# Substitutions in a minibinder against an FeS cluster biogenesis domain

The target is an FeS cluster biogenesis domain-containing protein from Bacillales.

Target sequence: MNIRVTPSAKEALQNVEQNQMIQLSFDRGSCDIVNTIYEMKIISKRSLQPYEKVVTVEDLEFIVDDDMEEVYDNELVIDHAAGAFVFKNHNQIFNNRVGLRYINS

Starting binder sequence: SELSPSESEYYRENIRIHARSFELLRRVQDLFQELERSGGRDSGRIRRELERAIREAEEFMRRNGFAKLFRVFMIRYRALQ

Backbone model:
């Protein structure tokens, strides 16, 4: 999966620390998963599940899974506009109201 | 980044589609949770309501170009059972 982070999105992610990761994958153990496409989860570094991989963009570490690779067609541009994150590729906007949520481990 | 008038309208339409998709998917999620909590009690009614909610979400999301997203959510919802 290819991820690009625009300069405006990079600025909006400036408080993500080097000991943190950005989870895009489904939380497969949760009974509340509807929020998966509406927020990026900032978490402490953790071991990956077998279906997960890390995509590194500059100093940002993204956790993706095969479900999200299928949803985004292996190509994701993360932008920031009008106070929210935008998930898109060269063909479409997937979601233009993505939030940021810091999670205690 | 700045948006042109046509880009602004496309973004507003995307917001509306996702707001409705969230409502429909949330309804499906709530019904799966209700079925789990029921312990078999009233499960026939809950299952019929769940079937209708899934169909409505599927039709709306497929019509609006989000069939893959819907399928992935269904896989994850069913895996919780």
């Amino acid at each position: 999966m290819n991820i690009r982070v625009t300069p405006s999105a990079k600025e909006a992610l400036q408080n993500v620390e080097q000991n943190q990761m950005i989870q895009l994958s489904f939380d497969r153990g949760s009974c509340d998963i509807v929020n998966t496409i509406y927020e990026m989860k900032i978490i402490s570094k953790r071991s990956l599940q077998p279906y997960e991989k890390v995509v590194t963009v500059e100093d940002l570490e993204f956790i993706v899974d095969d479900d999200m690779e299928e949803v985004y067609d292996n190509e994701l541009v993360i932008d920031h506009a009008a106070g929210a994150f935008v998930f898109k590729n060269h063909n479409q906007i997937f979601n233009n109201r993505v939030g940021l949520r810091y999670i205690n481990s | 980044s700045e948006l042109s008038p046509s880009e602004s309208e496309y973004y507003r339409e995307n917001i509306r589609i996702h707001a409705r998709s969230f409502e429909l998917l949330r309804r499906v999620q709530d019904l799966f949770q209700e079925l789990e909590r029921s312990g078999g009690r009233d499960s026939g009614r809950i299952r019929r309501e769940l079937e209708r909610a899934i169909r409505e979400a599927e039709e709306f999301m497929r019509r609006n170009g989000f069939a893959k997203l819907f399928r992935v959510f269904m896989i994850r919802y069913r895996a919780l059972q």

All structures and effects on binding described here are computed predictions, not laboratory measurements.

## Helix 3 and the N-terminal loop

Q: In the starting binder, the first parent, Phe73 of helix 3 rests against target Ile33, Val34 and Ile37. What does p.Phe73Met do?

A: Predicted affinity decreases, so the parent stays. Met73 keeps target Ile33 and Val34 but trades Ile37 for Phe26, while binder Asn14, Arg76 and Leu80 lose some packing. A rigid ring probably fills this hydrophobic patch better than a flexible chain.

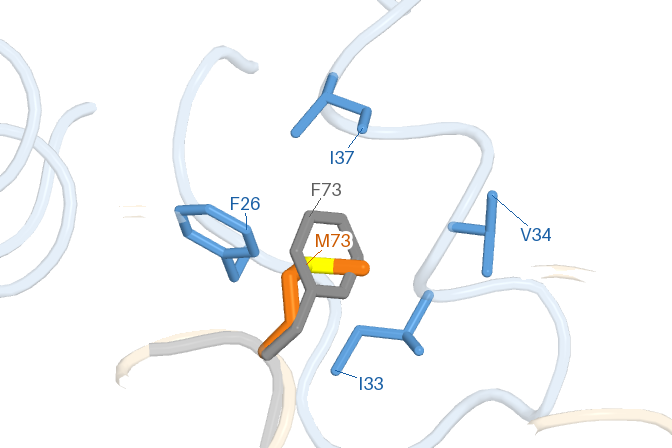
Close-up of p.Phe73Met, with the old side chain gray, the new one orange, and target Phe26, Ile33, Val34 and Ile37 blue. The close-ups each come from a single predicted structure, whose polar contacts are dashed; the description keeps to bonds found in a majority of the models.

Q: How does p.Phe73Glu, replacing the same ring on the same patch, compare with the parent?

A: Predicted affinity decreases sharply, and the candidate is dropped. It cannot be placed reliably on the target, so its contacts are unknown. The likely cost is burying a charge among nonpolar side chains.

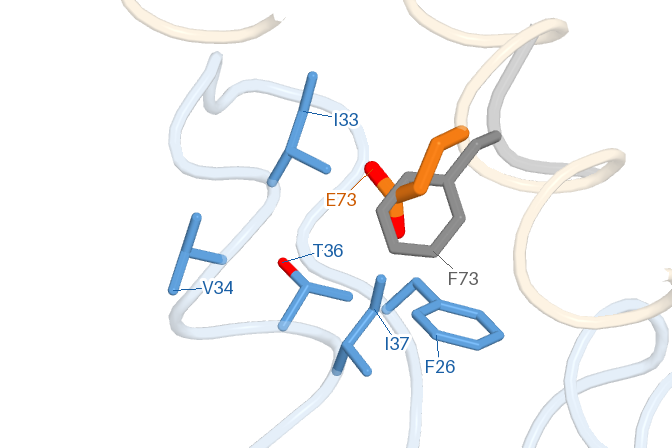
Close-up of p.Phe73Glu with target Phe26, Ile33, Val34, Thr36 and Ile37.

Q: Binder Ile75, also in helix 3, has no lasting contact with the target. What follows from p.Ile75Arg?

A: Predicted affinity increases, and this candidate becomes the parent. Arg75 forms salt bridges with target Asp67 and Glu70. A long, positive side chain apparently puts an idle position within reach of this acidic helix.

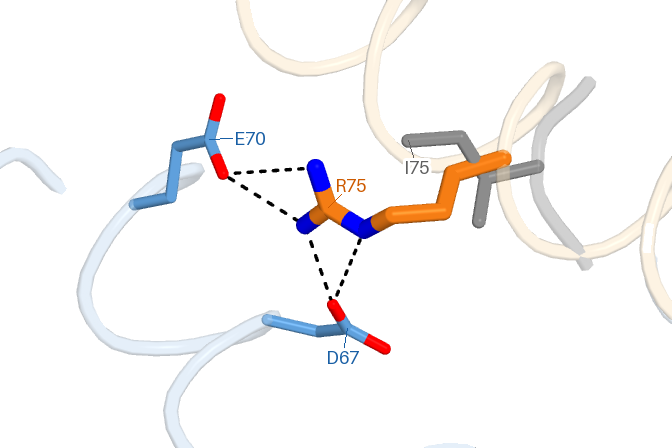
Close-up of p.Ile75Arg with target Asp67 and Glu70.

Q: Leu3, in the binder's N-terminal loop, grazes target Ala81 and Ala82. What is the effect of p.Leu3Met?

A: Predicted affinity is essentially unchanged, and the parent is kept. Met3 finds no stable partner, suggesting that neither side chain contributes much.

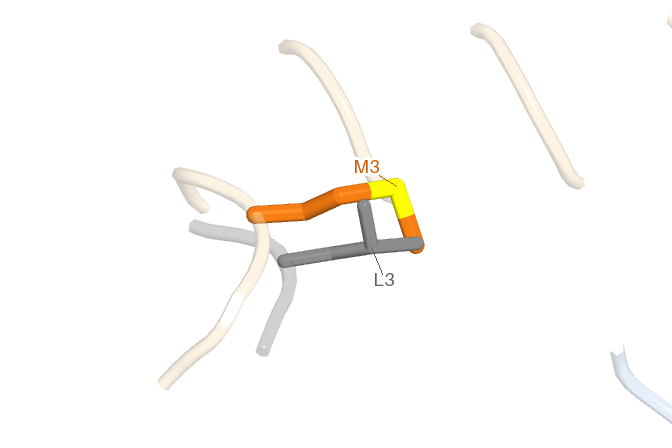
Close-up of p.Leu3Met, with the old binder laid onto the new pose and no target residue near enough to draw.

Q: Binder Arg76, in helix 3, lies against target Phe26 and the like-charged Arg28, and forms a salt bridge with Asp67. How does p.Arg76Asn fare?

A: The substitution decreases predicted affinity and is discarded. Asn76 touches target Ile33 and hydrogen-bonds to Asp67. The lost salt bridge plausibly matters more than any relief from repulsion by Arg28.

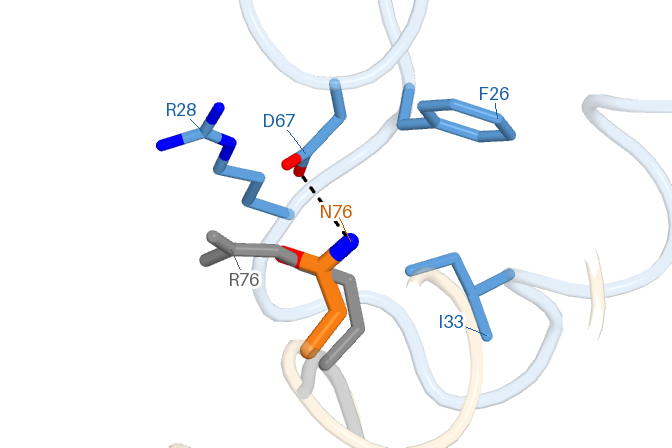
Close-up of p.Arg76Asn with target Phe26, Arg28, Ile33 and Asp67.

## Helix 1 and the start of helix 3

Q: His18, in binder helix 1, contacts target Tyr38, Phe94 and Asn95 and hydrogen-bonds to the Phe94 backbone. What happens with p.His18Leu?

A: Predicted affinity holds about level, so the parent remains. Leu18 touches only target Asn95, and binder Leu69 loses target Ile37. Histidine's contacts seem to bring little net benefit, perhaps because shielding its polar ring from water has a cost.

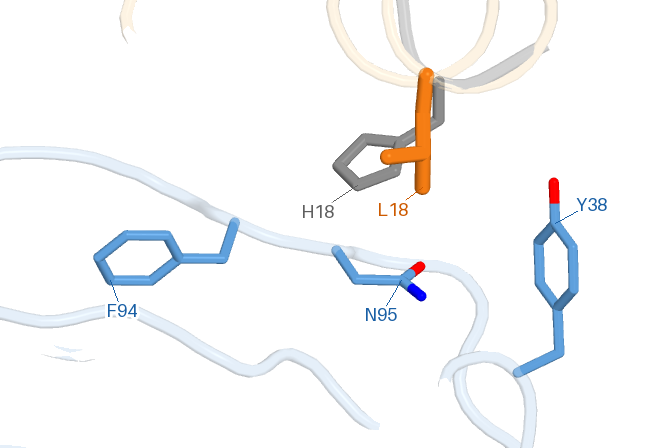
Close-up of p.His18Leu with target Tyr38, Phe94 and Asn95.

Q: In helix 1, binder Tyr11 touches target Val86, Ile93 and Asn96, and its backbone hydrogen-bonds to Asn96. Binder Gln29 lies against target Asp32 and Val34, hydrogen-bonding to Asp32 and the Ile33 backbone. What comes of p.Tyr11Thr + p.Gln29Arg?

A: Together they decrease predicted affinity, and neither is kept. Thr11 retains only target Ile93, and Arg29 has just a salt bridge with target Asp32. The new charge pair apparently cannot repay the lost packing and hydrogen bonds, though either substitution could be responsible.

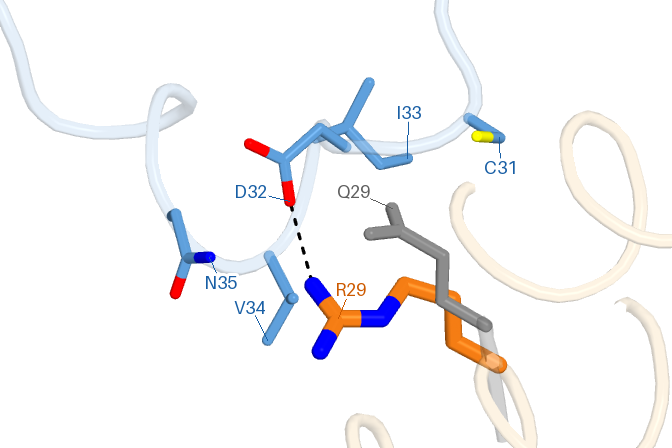
Close-up of p.Gln29Arg with target Cys31, Asp32, Ile33, Val34 and Asn35.

Q: Binder Gln33, in helix 1, hydrogen-bonds to the target's Cys31 backbone, while Leu69 in helix 3 nestles against target Ile37, Tyr38 and Val71. What does p.Gln33Val + p.Leu69Asp do?

A: Predicted affinity decreases, leaving the parent in place. Val33 makes no persistent contact, and Asp69 only brushes target Val71. The missing hydrogen bond, a charge facing a nonpolar surface, or both could explain this.

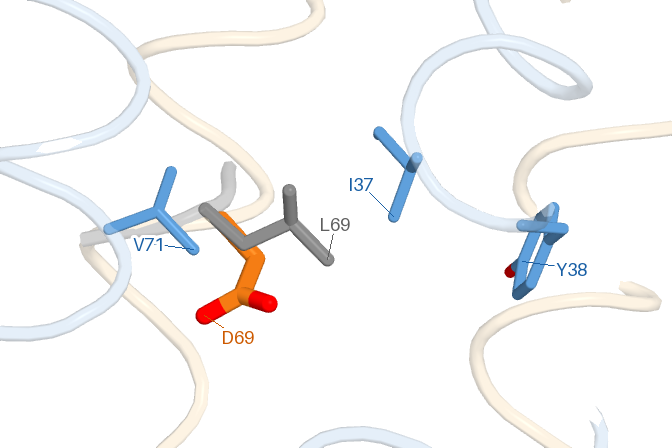
Close-up of p.Leu69Asp with target Ile37, Tyr38 and Val71.

Q: In binder helix 1, Tyr10 leans on target Ile93 and Ile15 on target Arg97. How does p.Tyr10Glu + p.Ile15Asp compare?

A: The pair increases predicted affinity, and both enter the parent. Glu10 still touches target Ile93. Asp15 stays against target Arg97, adding a salt bridge to it and a hydrogen bond to Asn96, although binder Tyr11 loses its backbone bond to Asn96. Charge pairing is a plausible cause, but neither substitution is tested alone.

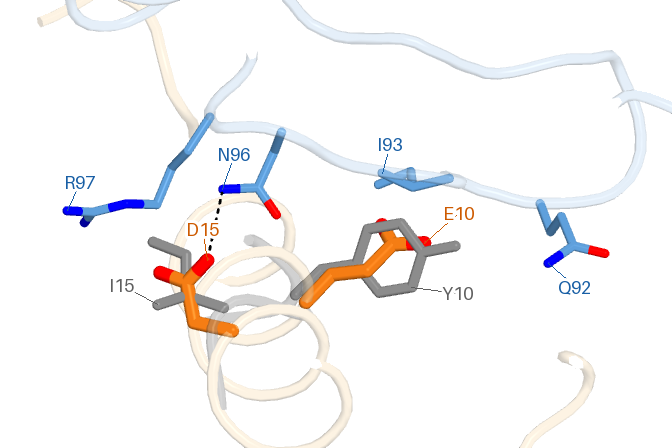
Close-up of p.Tyr10Glu + p.Ile15Asp with target Gln92, Ile93, Asn96 and Arg97.

Q: Phe66, at the start of binder helix 3, meets target Phe94. What is the result of p.Phe66Leu?

A: Predicted affinity decreases, so phenylalanine stays. Leu66 has no consistent target contact, and binder Phe22, Arg26 and Gly65 also lose interactions. Leucine is probably too short to replace the contact between aromatic rings.

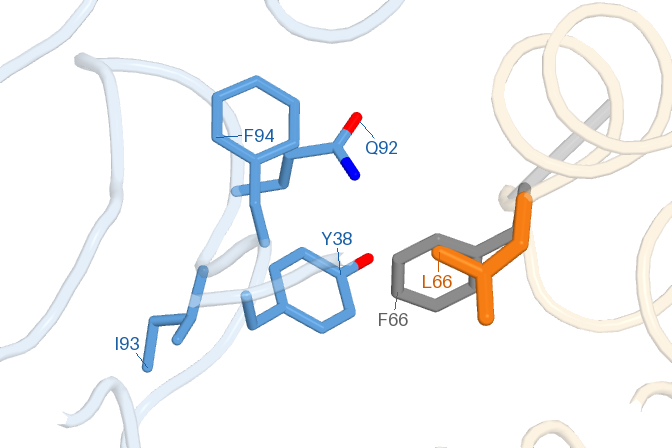
Close-up of p.Phe66Leu with target Tyr38, Gln92, Ile93 and Phe94.

Q: Binder His18 now touches target Tyr38 and Asn95 and hydrogen-bonds to the Phe94 backbone. What does p.His18Gln change?

A: Predicted affinity increases, making this candidate the parent. Gln18 keeps only the backbone bond, while binder Gln29 and Tyr77 gain hydrogen bonds to the backbones of target Val34 and Cys31, respectively. Unlike leucine, glutamine preserves the bond while shedding the ring, which may let the binder settle better elsewhere.

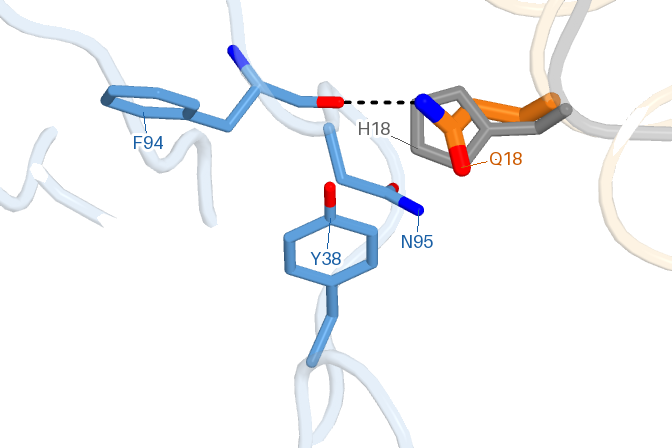
Close-up of p.His18Gln with target Tyr38, Phe94 and Asn95.

## The N-terminus and the salt bridges

Q: Binder Leu3 still skims target Ala81 and Ala82. What happens with p.Leu3Arg?

A: There is no clear change in predicted affinity, and leucine stays. Arg3 lightly touches target Ala81, Val86 and Asn96, and binder Tyr11 and Asn14 gain hydrogen bonds to Asn96 without evident benefit. This loop position again looks peripheral.

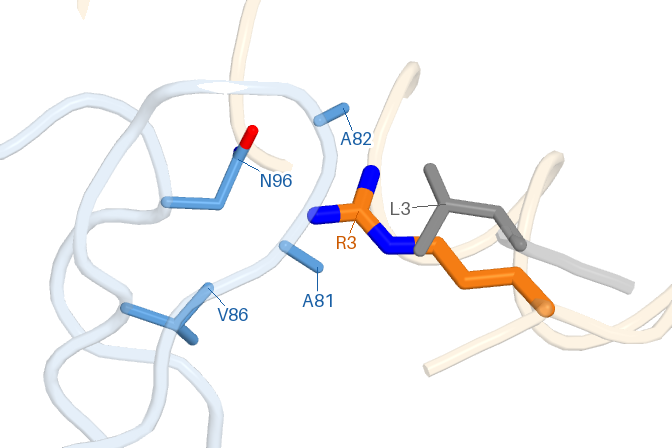
Close-up of p.Leu3Arg with target Ala81, Ala82, Val86 and Asn96.

Q: Arg26, in binder helix 1, forms a salt bridge with target Asp32. How does p.Arg26Leu fare?

A: Predicted affinity barely moves, and the parent is retained. Leu26 rests on target Val34, and binder Phe22 picks up target Asn35. The added packing may offset the lost salt bridge.

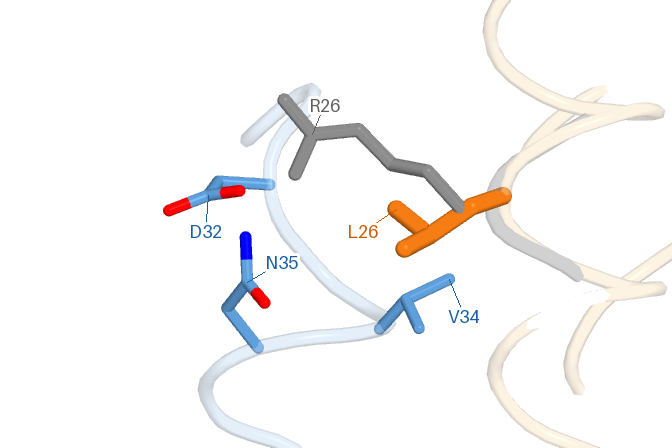
Close-up of p.Arg26Leu with target Asp32, Val34 and Asn35.

Q: Binder Arg75 pairs with target Asp67 and Glu70. What follows from p.Arg75Lys?

A: The substitution leaves predicted affinity about the same and is not adopted. Lys75 makes both salt bridges, though binder Tyr77 and Leu80 lose packing against target Cys31. Positive charge with enough reach seems to be what counts.

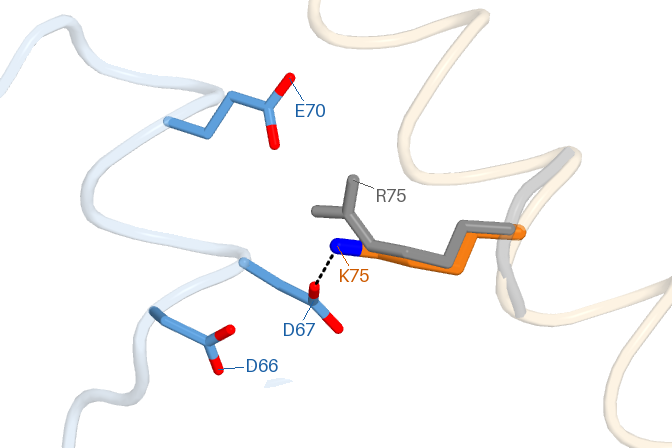
Close-up of p.Arg75Lys with target Asp66, Asp67 and Glu70.

Q: The binder's terminal Ser1 grazes target His80, Ala81 and Ala82, while its Arg76 contacts target Phe26 and Arg28 and pairs with Asp67. What does p.Ser1Val + p.Arg76Glu do?

A: Predicted affinity decreases, and both are dropped. Val1 makes a backbone-to-backbone hydrogen bond with target Ala82. Glu76 touches target Phe26 and Ile33 and bonds to the Gly29 backbone, while binder Gln29 loses its bonds to target Asp32 and Ile33. As with asparagine at 76, losing the Asp67 salt bridge is a likely cause, but the valine's share is unknown.

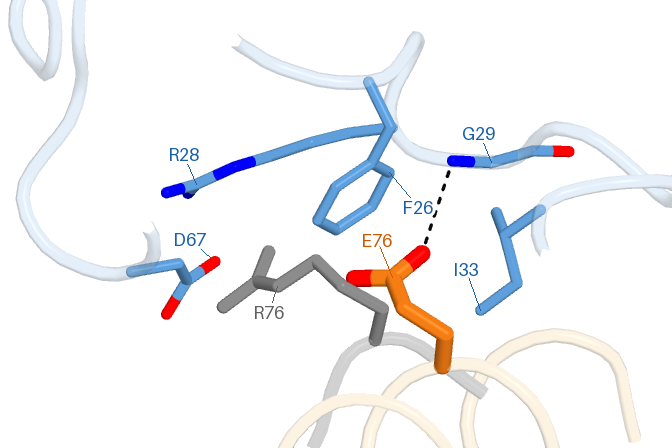
Close-up of p.Arg76Glu with target Phe26, Arg28, Gly29, Ile33 and Asp67.

## Helix 1 and the loop before helix 3

Q: Asn14, in binder helix 1, touches target Ile93 and hydrogen-bonds to the backbones of Ile93, Phe94 and Asn96. The backbone of binder loop residue Gly65 bonds to target Gln92. What comes of p.Asn14Phe + p.Gly65Asp?

A: A large decrease in predicted affinity leaves the parent standing. Phe14 lies along target Ile93 through Asn96 without those hydrogen bonds, and Asp65 scarcely reaches target Gln92. Binder Gln18 and Phe66 both lose their hold on target Phe94. Disrupted hydrogen bonding along this strand is the probable cause, though the two substitutions cannot be separated.

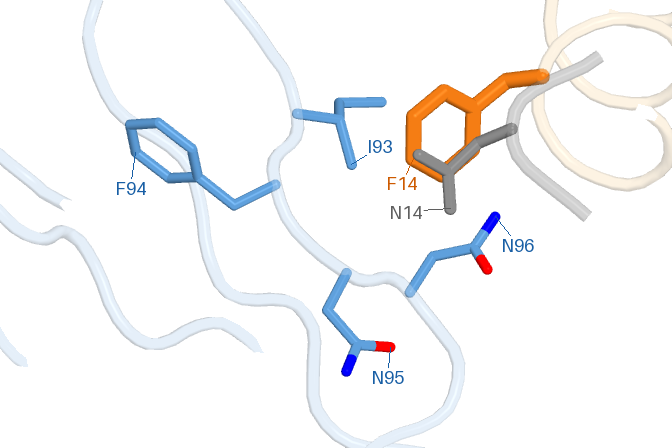
Close-up of p.Asn14Phe with target Ile93, Phe94, Asn95 and Asn96.

Q: Phe22, in binder helix 1, sits against target Val34. What is the effect of p.Phe22Arg?

A: Predicted affinity stays roughly level, and the parent is kept. Arg22 still contacts target Val34 and adds a hydrogen bond to its backbone. Arginine's nonpolar stem may stand in for the ring.

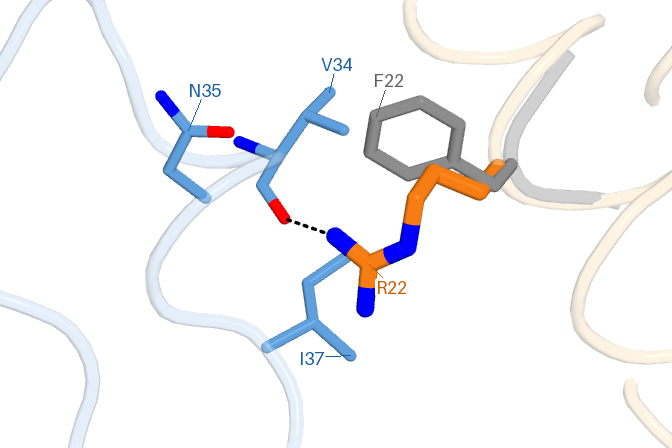
Close-up of p.Phe22Arg with target Val34, Asn35 and Ile37.

## The interface as a whole

The best candidate carries p.Tyr10Glu + p.Ile15Asp + p.His18Gln + p.Ile75Arg. Its predicted affinity is far above the starting binder's, and its interface is modelled with confidence.

Final binder sequence: SELSPSESEEYRENDRIQARSFELLRRVQDLFQELERSGGRDSGRIRRELERAIREAEEFMRRNGFAKLFRVFMRRYRALQ

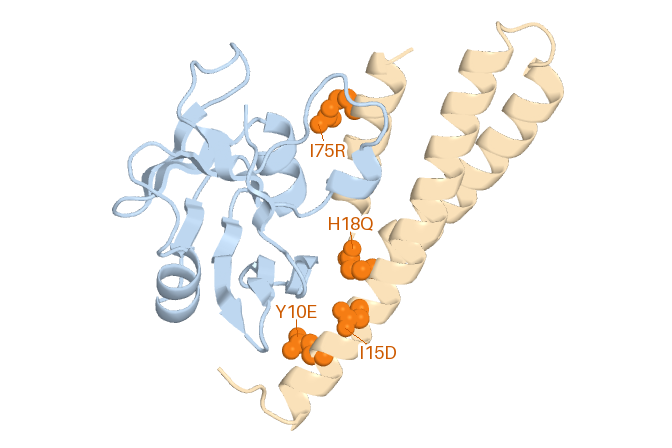
The final complex, with the target pale blue, the binder pale orange and side chains that differ from the start as orange spheres.

The predictions favor aromatic rings at binder position 73, against target Ile33 and Val34, and at 66, against target Phe94. Facing the target's acidic Asp67 and Glu70, they favor arginine or lysine at 75 and arginine at 76. Glutamine is preferred at 18, bonding to the target's Phe94 backbone.

Paired substitutions give less certain support to binder Glu10 with Asp15, the latter beside target Arg97, to packing by binder Tyr11 and Leu69, and to hydrogen bonds from binder Asn14, Gln29, Gln33 and Gly65. Binder positions 3, 22 and 26 tolerate the replacements tried.

The predictions argue against putting acidic residues on the hydrophobic patch, giving up the rings at 66 and 73, or removing the positive charge at 76, and probably against replacing the amides that hold the target's backbone.